The target is bacterial V-type ATP synthase subunit F: MKSMRIVGILDKYTAEVYKFLGVEVYTCDVSQNLSDFVISKLNELKDRKEVFSVIISKNISSLIKKELRDFILSHQRPFVVEVDPVFDIDKYEDYETMIKKIVSETIGIKL

The starting nanobody, numbered sequentially along its chain: QVQLQESGGGSVQPGGSLTLSCAASGYSGIVIRTGWFRQAPGKENEGVAAIEPIDGTTTYADSVKGRFTISRDNAKDTVYLRMNSLKPEDTAIYYCASTVIRRRRGAFKLYWGQGTQVTVSS

Structure prediction before any mutation:
């Protein structure tokens, strides 16, 4: 059976959730030289034929929009899909604040 | 359109049992994995249990092995978390989450429910 793999280039907290849900993850911090790291990984992954899609969290992709767009327009595979980041509850004072932020970002992105 | 609805949360004494349900509706695509996560105030989000619907493979956090069981009802698109021998440290909001892939262009999405409170008080 030919396996189909989803790979993530994600911040730490988002990566932990997706890893638990069966995604192969590469963790990066939002820092300088982020585009070099991400584009280098995408170039490695484009040569892996089992990689169907690469998901990138929006807190990362928003910082490298031009470089990512250039990669996507230059390559037919892998598919690059932006996903919402998973919030770390330690960054919020309570559950309601966390949920409000998640809902706001989901509605703004999906709707 | 995709909706995950948790139910079955509540308050229970230590040593008690609860079963959580996660009913899914409105998606079009292939569910890759569904899992339960939990978060207590001031603590990191923790994966609890996950199930892959195609082959039934399950995964558990070490903290819940032997006490919690994840299962799926294929006919109803519902995933269950049976929690036995509950401890005060299991107190948290429990969320279900599913990863879904759509056929074209490798579109991929993580869906979350709104959460259900589980309280284990001594």

All structures and binding outcomes here are computational predictions, and none has been measured.

## Step 1: R33I

What does R33I, in the binder's CDR1, do to the starting template?

Result: The variant ranks worse. R33 rests against target L21, whereas the isoleucine version finds no reliable binding arrangement. A greasy neighbor alone is apparently no reason to put a branched hydrophobic residue here.

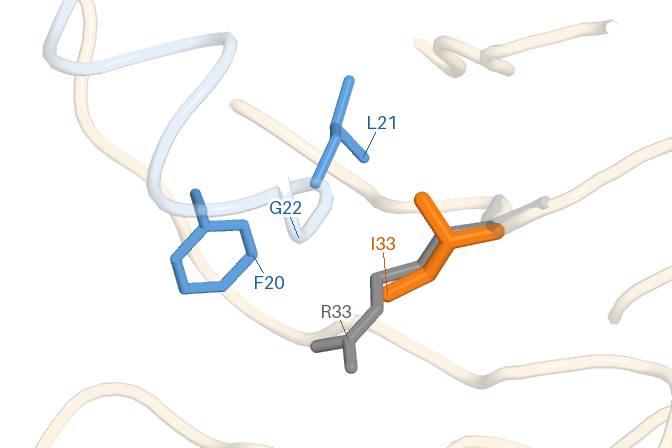
R33I beside target F20, L21 and G22, with the old side chain gray, the new one orange and target residues blue. Each close-up shows one of several predicted models, with close polar atoms joined by dashes; the text counts only contacts that most of the models share.

## Step 2: L110F

How does L110F in CDR3 fare?

Result: It is expected to be a much weaker binder. L110 lies against target Y18, and with phenylalanine the complex cannot be modelled confidently. Aromatic rings can pair well, but this space may not fit a second one.

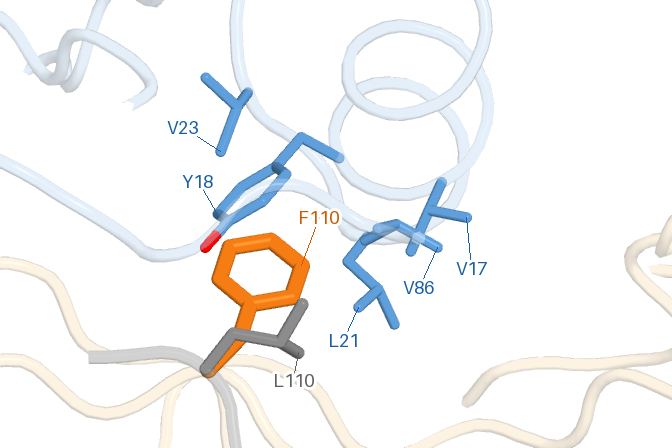
L110F with target V17, Y18, L21, V23 and V86.

## Step 3: F108V

What happens when CDR3 takes F108V?

Result: Predicted affinity rises, and this becomes the template. F108 touches target I6, Y18 and I55, while valine keeps only I6. The binder shifts, however: its I32 and R33 reach target G22, and R33 hydrogen-bonds to the F20 backbone, though binder I101 leaves target F52. The smaller side chain plausibly lets CDR1 settle closer.

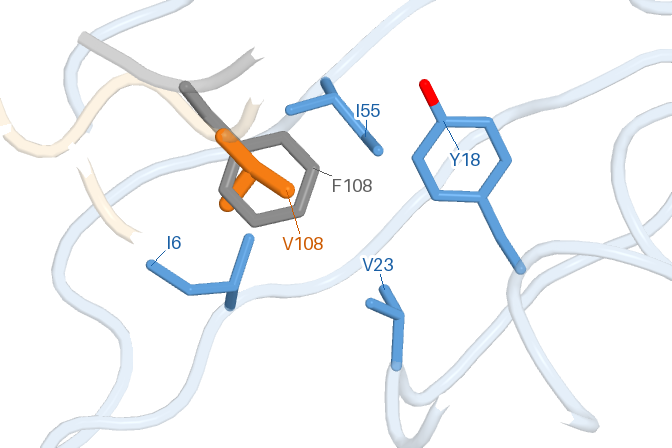
F108V with target I6, Y18, V23 and I55.

## Step 4: G35N

What follows from G35N in CDR1?

Result: The swap comes out far behind in the prediction. G35 only grazes target L21, and asparagine leaves no convincing complex. It may crowd the leucine while burying a polar amide.

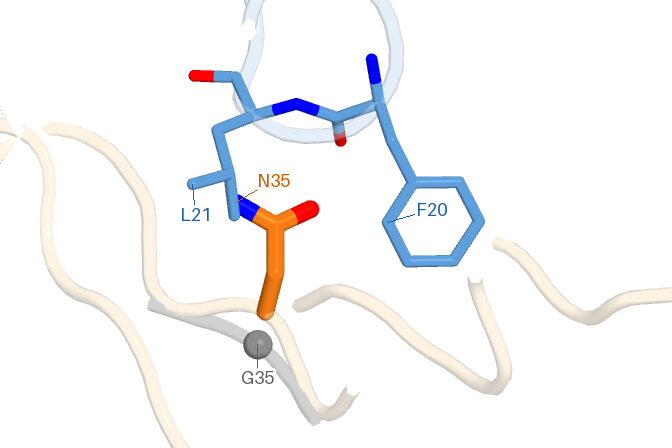
G35N near target F20 and L21.

## Step 5: L110M

How does L110M compare with the template?

Result: It ranks far worse. Leucine's contact with target Y18 gives way to an uncertain placement of the whole binder. Since flexible methionine and aromatic phenylalanine both fall short, leucine's branched shape probably matters.

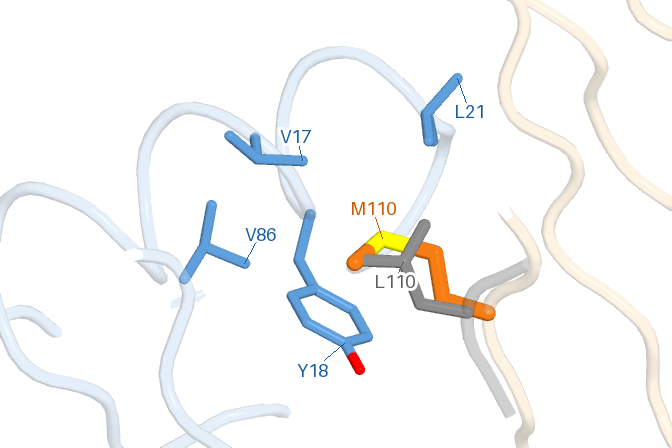
L110M with target V17, Y18, L21 and V86.

## Step 6: A97L

What is the effect of A97L, at the base of CDR3?

Result: Predicted affinity falls sharply. A97 just brushes target L21, and the leucine variant has no dependable docked structure. A faint contact need not mean there is room for three more carbons.

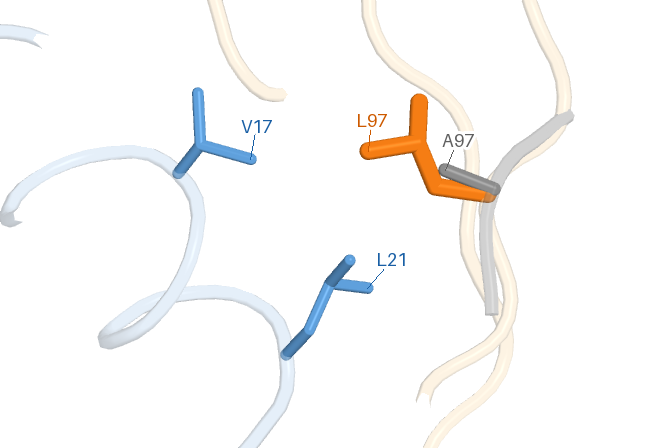
A97L near target V17 and L21.

## Step 7: G35F

What does G35F do in CDR1?

Result: It is predicted to weaken binding greatly. Glycine's light touch on target L21 is replaced by no trustworthy arrangement. Phenylalanine suits leucine chemically, so size is the likelier obstacle.

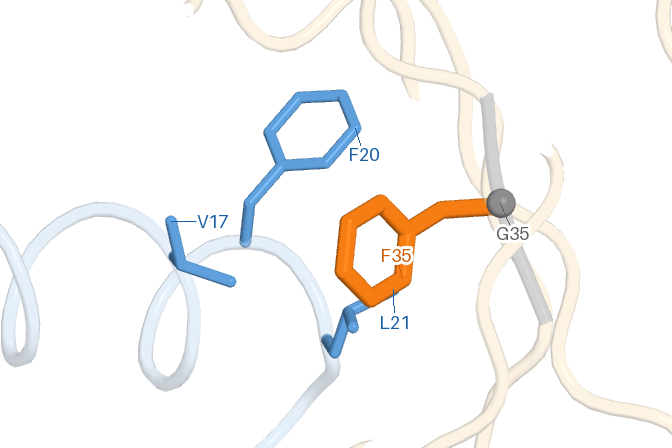
G35F near target V17, F20 and L21.

## Step 8: G35K

And G35K, at the same position?

Result: This swap ranks far worse, again with no credible complex. Polar, aromatic and charged replacements all fare badly, suggesting that target L21 needs the space glycine leaves, or that the binder's fold depends on glycine.

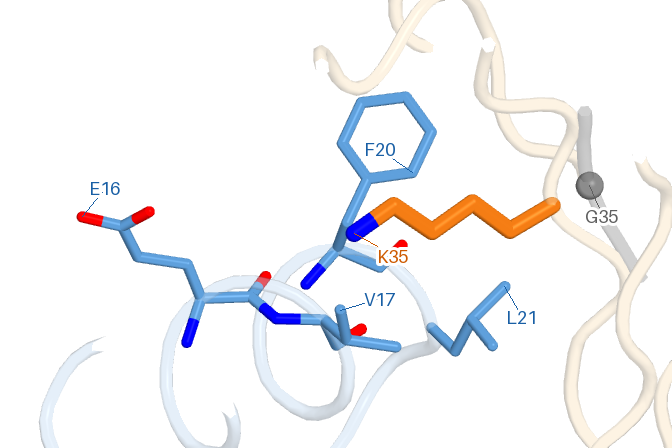
G35K near target E16, V17, F20 and L21.

## Step 9: R33S

How does the template respond to R33S in CDR1?

Result: The variant is expected to be a stronger binder and becomes the template. Arginine hydrogen-bonds to the target's F20 backbone and touches L21 and G22. Serine stays against L21 and bonds to that residue's backbone instead.

As the binder repositions, its I32 moves from target G22 to I6, T59 meets F20, and I101 regains F52. Binder T99 loses a hydrogen bond to the L21 backbone, and A107 leaves target V81. Both arginine and serine can donate a hydrogen bond, unlike the isoleucine tried on the earlier template, and serine may do so with less crowding.

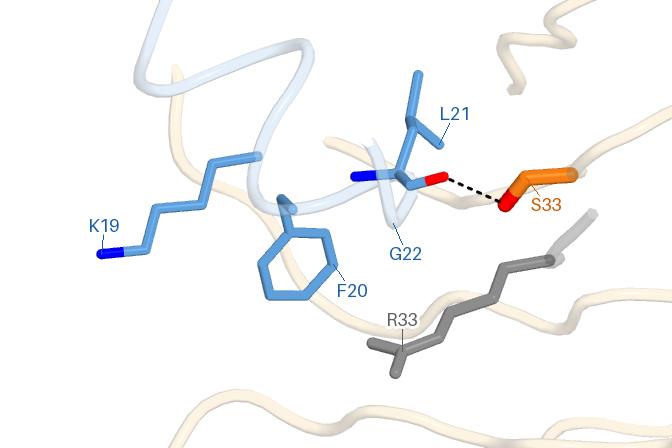
R33S with target K19, F20, L21 and G22.

## Step 10: G106N

What comes of G106N in CDR3?

Result: It comes out behind in the prediction. The G106 backbone hydrogen-bonds to target S53, whereas asparagine merely skims F79 and V81. The binder shifts and its I101 loses target F52, so the loop may rely on glycine's flexibility.

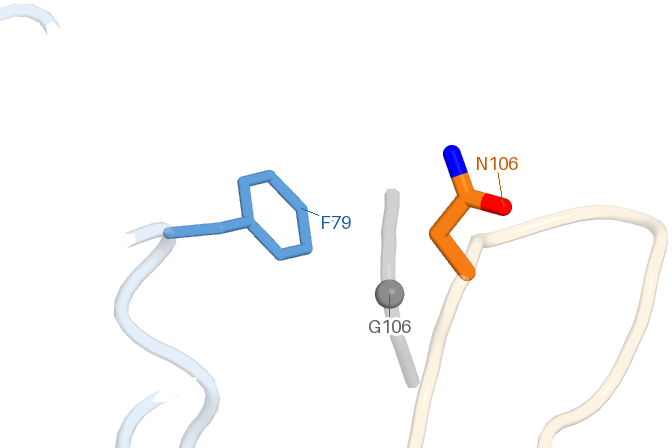
G106N beside target F79.

## Step 11: R105L

How does the neighboring swap R105L fare?

Result: Predicted affinity falls. Arginine lightly touches target F79 and V81, and leucine does the same while also brushing S53. These similar contacts do not explain the drop.

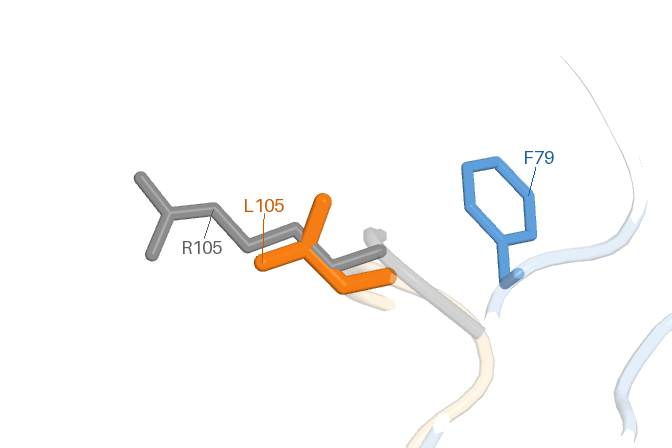
R105L beside target F79.

## Step 12: A50V

What does A50V do in CDR2?

Result: It is expected to be a far weaker binder. A50 sits against target F20, but valine yields no reliable complex. Alanine's methyl group probably fills the available space already.

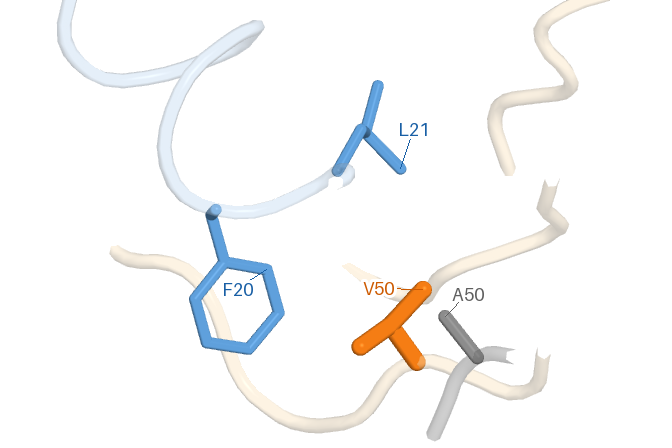
A50V with target F20 and L21.

## Step 13: G106P

What happens to the design with G106P?

Result: It ranks far worse. Proline presses against target F52 and F79, but the backbone hydrogen bond to S53 disappears. Proline has no backbone NH and restricts the loop's shape, costs that seem to outweigh the added hydrophobic contact.

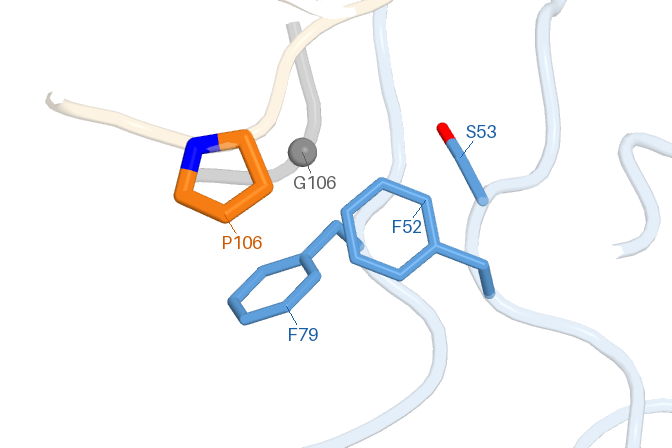
G106P with target F52, S53 and F79.

## Step 14: T99I

How does T99I in CDR3 compare?

Result: It is predicted to strengthen binding greatly and becomes the template. Threonine by now only grazes target Y18 and L21, while isoleucine fits against both. It keeps the branching but trades a hydroxyl for more hydrocarbon, which likely suits this hydrophobic patch.

Elsewhere, binder A50 gains target L21 and binder R103 gains target M4. Binder E44 also no longer sits close to the like-charged target E16, which may help.

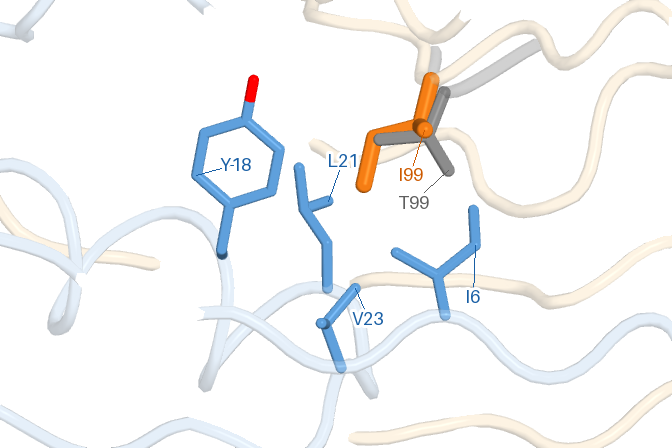
T99I with target I6, Y18, L21 and V23.

## Step 15: G106S

What is the effect of G106S?

Result: The swap is predicted to weaken binding. Serine loses glycine's backbone bond to target S53 and makes only faint contact with F52 and V81. Binder I101 leaves target M4 and F52, and binder R103 leaves M4. Even a small side chain appears to unsettle this loop.

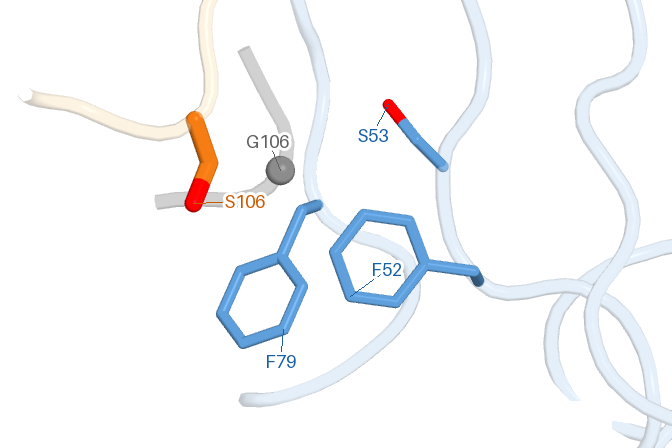
G106S with target F52, S53 and F79.

## Step 16: G106N

How does G106N fare on the template carrying I99?

Result: It ranks worse here too. Asparagine now rests on target F79, but the binder shifts, losing the S53 bond and the same I101 and R103 contacts as with serine. Every replacement tried at 106 forfeits that bond, a plausible shared cause.

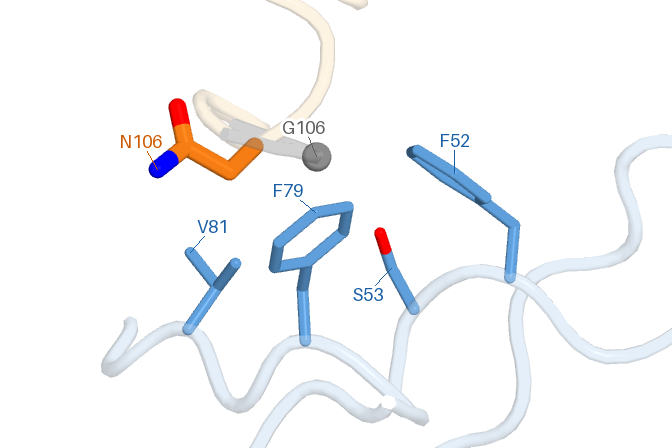
G106N with target F52, S53, F79 and V81.

## The design and its target

The best design carries F108V, R33S and T99I, and ranks far better than the start, with a confidently predicted interface: QVQLQESGGGSVQPGGSLTLSCAASGYSGIVISTGWFRQAPGKENEGVAAIEPIDGTTTYADSVKGRFTISRDNAKDTVYLRMNSLKPEDTAIYYCASIVIRRRRGAVKLYWGQGTQVTVSS

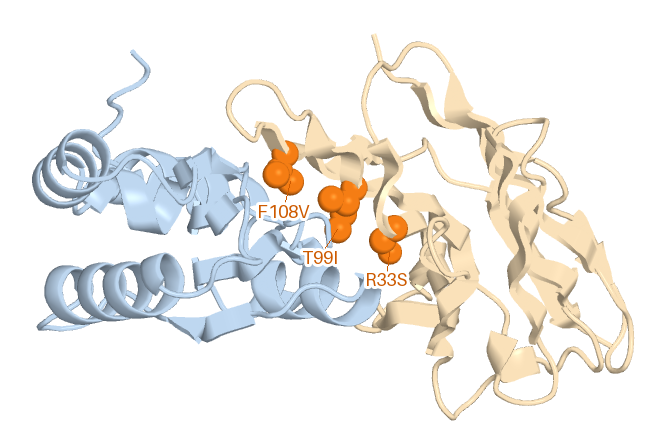
The whole final complex, target pale blue and binder pale orange, with side chains that differ from the start as orange spheres.

The predictions favor closely fitted hydrophobic contact around target V17, Y18, F20 and L21. On the binder, that means isoleucine at 99, leucine at 110 and alanine at 50, with F37, T59 and W112 completing the cover. Position 33 does best with a small hydrogen-bond donor, serine, facing the L21 backbone.

A second target patch, M4, I6, F52 and I55, is covered by binder I32, I101, R103 and V108, with compact valine preferred over phenylalanine at 108. Beside it, the predictions favor glycine at 106, whose backbone bonds to target S53, and arginine over leucine at 105.

They disfavor added bulk at binder positions 35, 50 and 97, isoleucine at 33, phenylalanine or methionine at 110, and trading the S53 hydrogen bond for side-chain contact near target F79.